The starting design is a nanobody set against a bacterial Rieske domain-containing protein.

Target sequence: MFPNVLFEPPQTFKIGYPDEFSPNSVDIRFKKEFNAWIVRDDESIFALSTVCTHLGCTPNWLATDSKFKCPCHGSGFRMTGVNFEGPAPRPLERFKIAIAEDGQILVDKTKSYKWEKGEWENKDSFLTV

Starting nanobody: DVQLVESGGGLVQPGGSLRLSCAASGDIFGILVMGWYRQAPGKQRELVATINIKGRTLYADSVKGRFTISRDNAKNTVYLQMNSLRPEDTAVYYCNALQAVDDDSDYIYWGQGTLVTVSS

Residues are numbered sequentially along each chain, with no antibody scheme. The structures are computed, not measured, and so is every verdict on whether an edit strengthens, weakens or maintains binding.

The nanobody uses its framework as well as its CDR loops. Framework residues Tyr37, Gln44, Arg45 and Leu47 hydrogen bond to target loop residues Asn83, Phe84 and Gly86, and to nearby Gly74. CDR1 and CDR2 meet the target's short helical region around Trp115 and Glu116, while CDR3 reaches target Pro89 and Arg90. Each trial edits the best nanobody so far, called the template, and is compared with it.

## Trial 1: I53Y and L58R

These CDR2 edits come out behind in the prediction. In the template, Ile53 only grazes target Glu116 and Lys117, while Leu58 rests against target Val82 and Trp115. A charged arginine may suit that hydrophobic patch poorly, but the variant cannot be placed reliably, so its contacts are unknown.

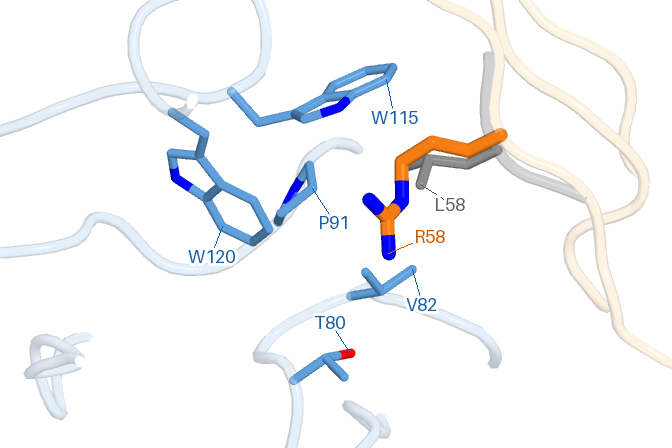
L58R, laid onto the template's pose near target Val82 and Trp115, with the old side chain gray, the new one orange and the target's residues blue. Only one of the repeated predictions is pictured each time, with dashes for its possible hydrogen bonds; the text goes by what most predictions agree on, which may be fewer bonds.

## Trial 2: N52Y and I108W

The prediction puts this pair behind the template. Asn52 in CDR2 hydrogen bonds to the backbone of target Trp115, and Ile108 in CDR3 leans on target Pro89. Large aromatic rings could crowd either site, though no dependable pose emerges to check.

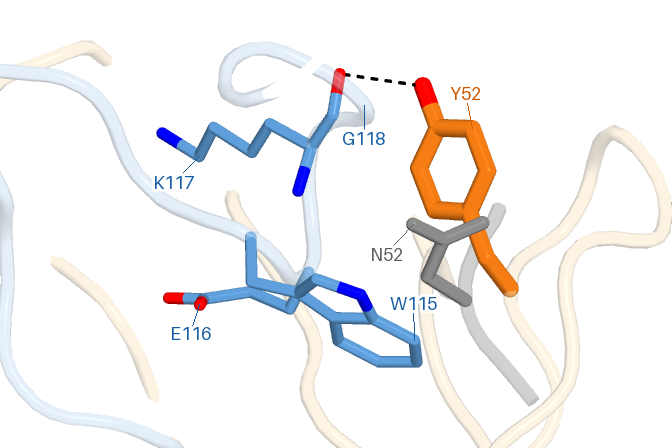
N52Y beside target Trp115, Glu116 and Lys117.

## Trial 3: N52D and L58A

This CDR2 pair comes out behind in the prediction, with its placement uncertain. Aspartate keeps Asn52's size but lacks its amide hydrogen bond donor, and would put negative charge near target Glu116. Alanine offers less surface than Leu58 to target Val82 and Trp115. Either could explain the loss.

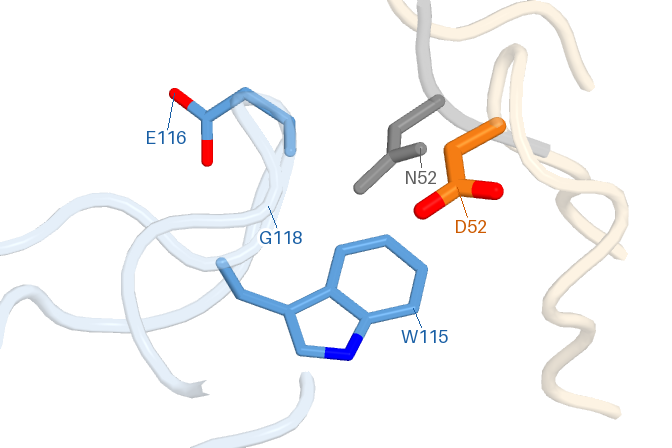
N52D beside target Trp115 and Glu116.

## Trial 4: L32R and R56S

Together, these edits fall behind in the prediction. Leu32 in CDR1 lies against target Glu116 and Lys117, so an arginine there would face both charges. Serine cannot reproduce the salt bridge from Arg56 in CDR2 to target Glu121. That loss is a plausible cause, but the binding mode is unresolved.

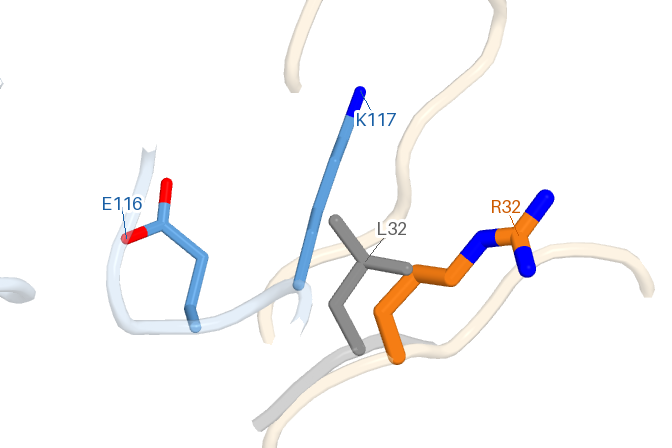
L32R near target Glu116 and Lys117.

## Trial 5: L98I and D106E

These CDR3 edits come out ahead in the prediction. Asp106 forms a salt bridge with target Arg90. Glu106, one carbon longer, keeps it and adds another to target Lys114. It also touches target Glu116, although the like charges remain close.

Leu98 contacts target Pro89, Arg90 and Glu116, whereas Ile98 retains only Arg90. Elsewhere, framework Tyr37 gains a hydrogen bond to the backbone of target Pro89. Glutamate's reach is an appealing explanation, but neither edit is tested alone. Both enter the template.

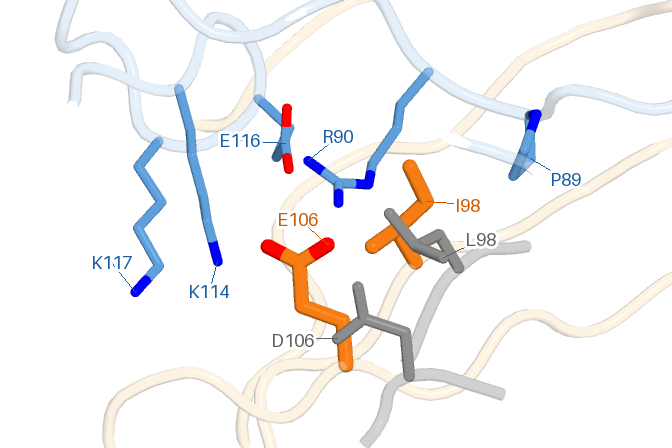
D106E and L98I with target Pro89, Arg90, Lys114 and Glu116.

## Trial 6: I28T and I108D

The prediction leaves this variant far behind the new template, and without a trustworthy pose. Ile28 in CDR1 has no lasting contact with the target. Ile108 covers target Pro89, whose nonpolar ring offers nothing to an aspartate's charge, making I108D the likelier culprit.

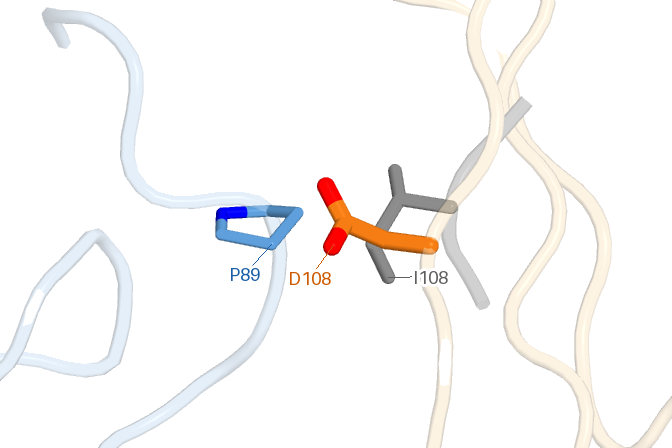
I108D next to target Pro89.

## Trial 7: L58I and D104S

This pair comes out far behind in the prediction. Isoleucine is as hydrophobic as Leu58 but branches nearer the backbone, which may alter the fit against target Val82 and Trp115. Asp104 in CDR3 has no persistent target contact. With the variant's position unsettled, contacts do not explain so large a drop.

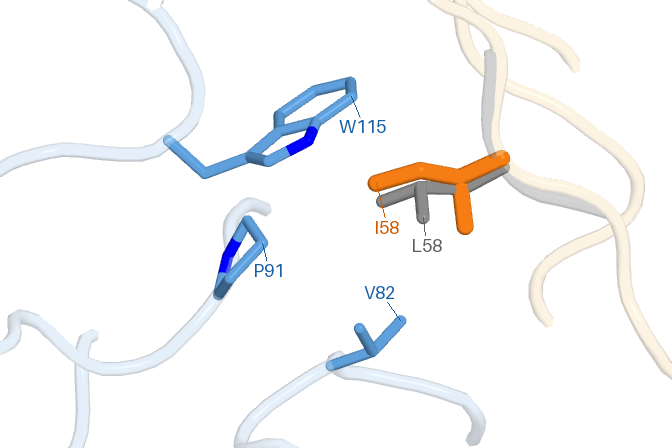
L58I, laid onto the template's pose, by target Val82, Pro91 and Trp115.

## Trial 8: L58W and E106K

These edits land far behind in the prediction. Lysine reverses the charge that lets Glu106 pair with target Arg90 and Lys114, and tryptophan may be too bulky for Leu58's place by target Val82 and Trp115. Both explanations are inferences, as no reliable complex is found.

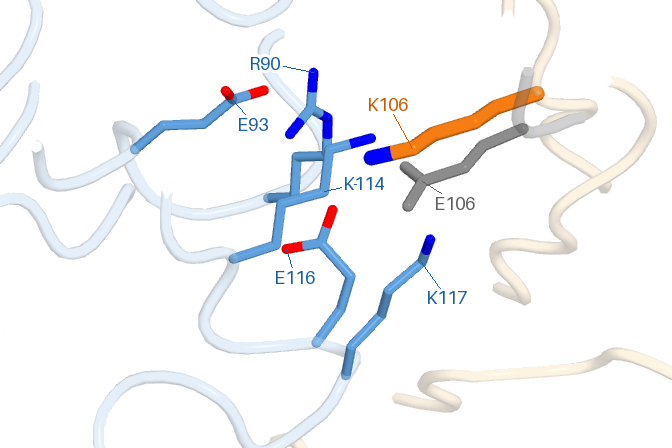
E106K, laid onto the template's pose, among target Arg90, Lys114 and Glu116.

## Trial 9: T50W and K54H

In the prediction, this CDR2 pair trails the template by a wide margin. Thr50 sits against target Trp115, where there may be little room for a larger side chain. Lys54 touches target Gly118, and histidine is shorter and stiffer. The variant's pose is too uncertain to show which matters.

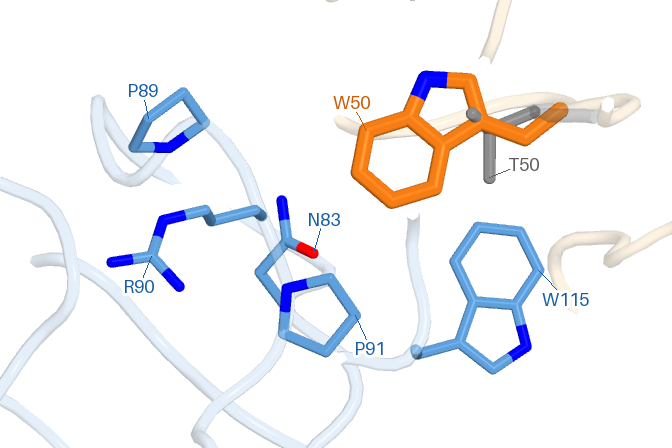
T50W with target Asn83, Pro91 and Trp115.

## Trial 10: L32Q and I53N

The pair comes out far behind in the prediction and cannot be positioned with confidence. In this template, Leu32 contacts target Glu116 and Lys117, and Ile53 also lies against that lysine. Charged side chains have hydrocarbon stems, which may favor these nonpolar neighbors over polar amides.

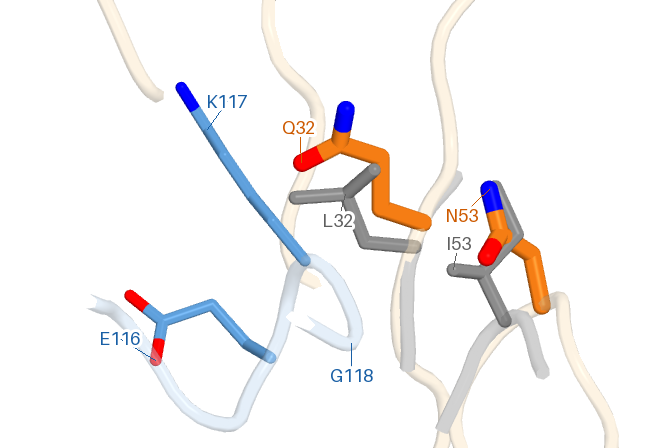
L32Q and I53N near target Glu116, Lys117 and Gly118.

## Trial 11: L58R and I108N

The prediction places these edits far behind. Both put polar groups at hydrophobic contacts: Leu58's with target Val82 and Trp115, and Ile108's with target Pro89. No firm pose results. Arginine at 58 has now lost with different partners, which casts suspicion on it without isolating it.

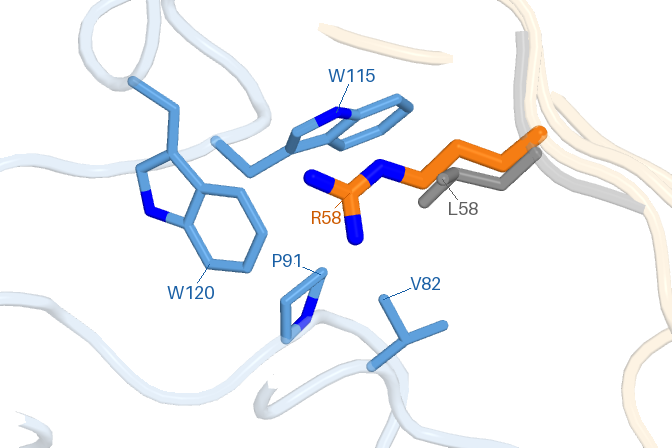
L58R, laid onto the template's pose, near target Val82, Trp115 and Trp120.

## Trial 12: T50I and I53P

This variant ends up far behind in the prediction, with no clear binding mode. Isoleucine adds bulk and removes a hydroxyl where Thr50 meets target Trp115. Replacing Ile53, beside target Lys117, with proline removes a backbone NH and could distort CDR2.

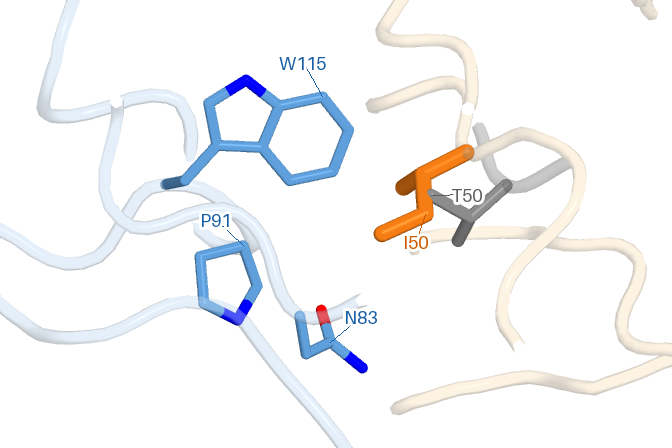
T50I with target Asn83, Pro91 and Trp115.

## Trial 13: N52R and E106P

These edits also come out far behind in the prediction. Arginine is probably too long to copy Asn52's hydrogen bond to the backbone of target Trp115. Proline has no charge to sustain Glu106's salt bridges with target Arg90 and Lys114. How the variant would sit remains unclear.

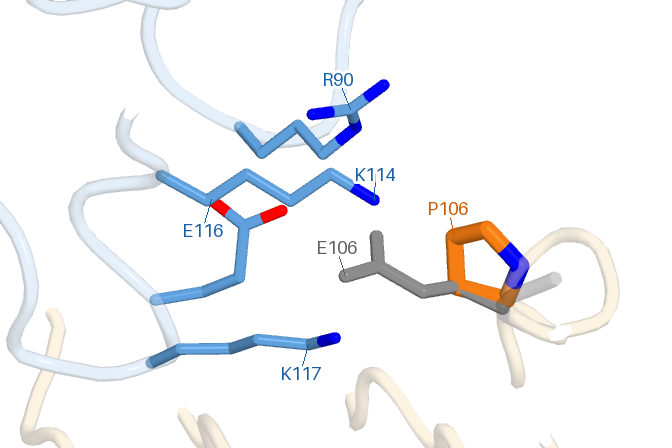
E106P, laid onto the template's pose, near target Arg90, Lys114 and Glu116.

## Trial 14: I28T and V33A

The prediction puts these CDR1 edits far ahead. Like Ile28, Thr28 makes no lasting contact with the target. Val33 touches target Trp115 and Glu116, while the smaller Ala33 touches only Glu116.

The gains appear elsewhere. The binder's Ile53 forms a backbone-to-backbone hydrogen bond with target Glu116, Ile98 now contacts that glutamate, and the backbone of Asp104 bonds to target Lys114. Trimming position 33 may let the loops settle closer, although Thr28 could contribute indirectly. Both edits join the template.

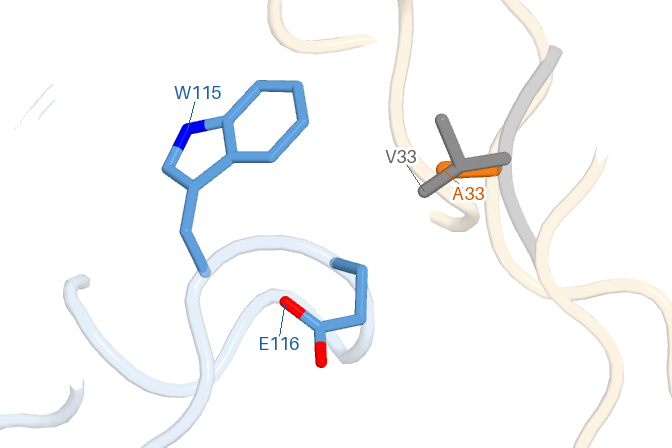
V33A beside target Trp115 and Glu116.

## Trial 15: L58V and E106S

This pair comes out far behind the updated template in the prediction. Val58 still touches target Trp115 but loses Leu58's contact with target Val82. Ser106 makes no stable target contact, giving up Glu106's salt bridges to Arg90 and Lys114. Framework Gln44 also loses contact with target Gly86. Shortening both side chains seems to loosen the interface.

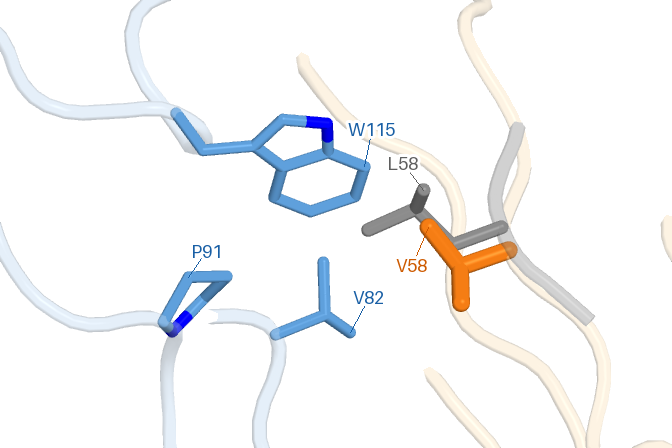
L58V with target Val82, Pro91 and Trp115.

## Trial 16: N52K and D104E

Here the prediction has the variant far behind, with an unreliable pose. Lysine replaces the compact amide that anchors Asn52 to the backbone of target Trp115. Asp104 bonds to target Lys114 through its own backbone, which glutamate could in principle preserve, so N52K is the more likely cause.

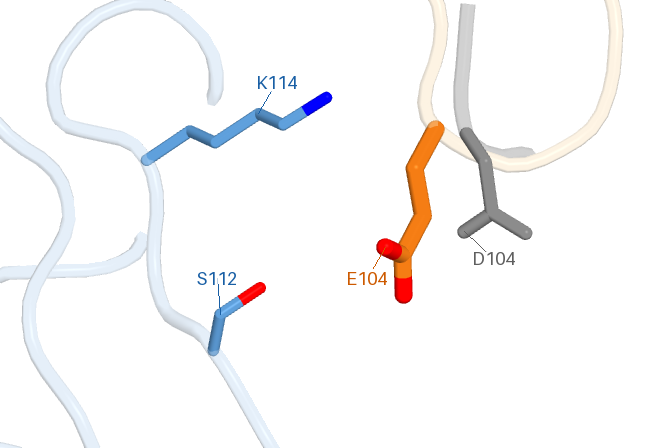
D104E, laid onto the template's pose, near target Ser112 and Lys114.

## Trial 17: A33T and L58E

These edits fall far behind in the prediction. Threonine restores a valine-like branch where Ala33 meets target Glu116, and glutamate brings charge to Leu58's hydrophobic site at target Val82 and Trp115. Either could disturb the fit, but no credible pose is available to tell.

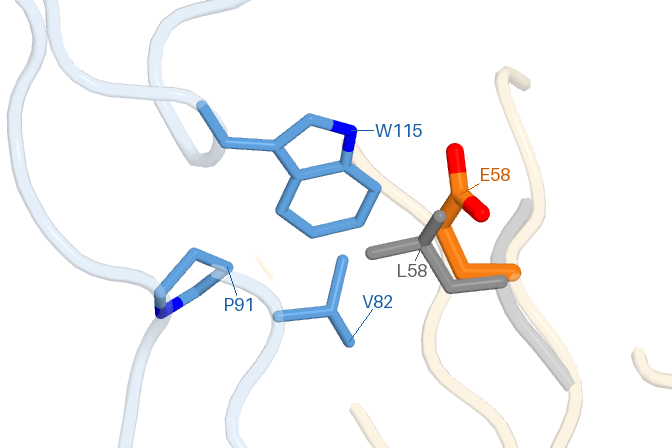
L58E, laid onto the template's pose, by target Val82, Pro91 and Trp115.

## Trial 18: D103E and E106G

This CDR3 pair comes out behind in the prediction. Glu103 keeps the hydrogen bond that Asp103's backbone makes to target Lys117. Gly106 gives up the salt bridges to target Arg90 and Lys114, and the binder's Asp104 loses its bond to that lysine. Framework Leu47 gains contact with target Asn83, apparently too little to compensate.

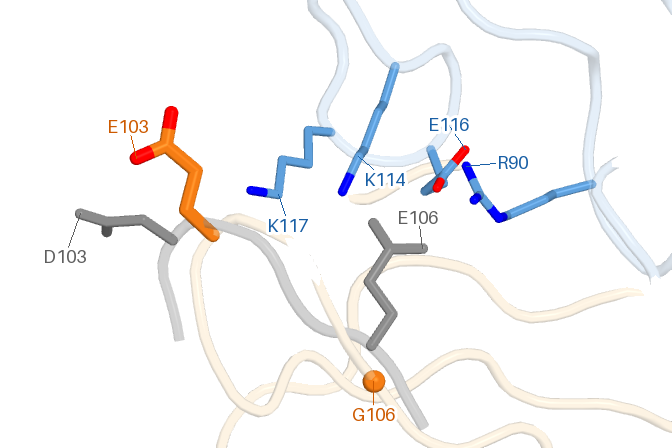
E106G and D103E with target Arg90, Lys114, Glu116 and Lys117.

## The resulting design

The best design is the template from trial 14, carrying I28T, V33A, L98I and D106E. It comes out far ahead of the start in the prediction, and its interface is modelled with confidence.

Final nanobody: DVQLVESGGGLVQPGGSLRLSCAASGDTFGILAMGWYRQAPGKQRELVATINIKGRTLYADSVKGRFTISRDNAKNTVYLQMNSLRPEDTAVYYCNAIQAVDDDSEYIYWGQGTLVTVSS

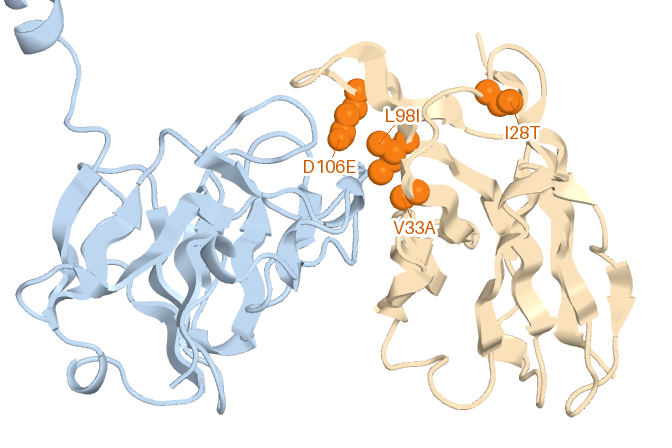
The whole final complex, with the target pale blue, the binder pale orange and the side chains that differ from the start as orange spheres.

## What this target wants

Because the edits come in pairs, preferences at single positions are inferences. Around target Trp115 and Glu116, the predictions favor a close fit from modest side chains: alanine at binder position 33, threonine at 50 and asparagine at 52 for its hydrogen bond to the target's backbone. They favor leucine at 58, spanning target Val82 and Trp115. Every variant that changes 50, 52 or 58 comes out behind.

In CDR3, the predictions favor glutamate at 106, long enough to pair with both target Arg90 and Lys114. The best design also keeps nonpolar Leu32, Ile53 and Ile98 against target Glu116 and Lys117, Ile108 on target Pro89, and Arg56 paired with target Glu121. Framework Tyr37, Gln44, Arg45 and Leu47 supply further hydrogen bonds, though no trial edits them.

The predictions argue against adding bulk near target Trp115, putting charged or polar groups at the hydrophobic contacts, and removing or reversing the negative charge at binder position 106.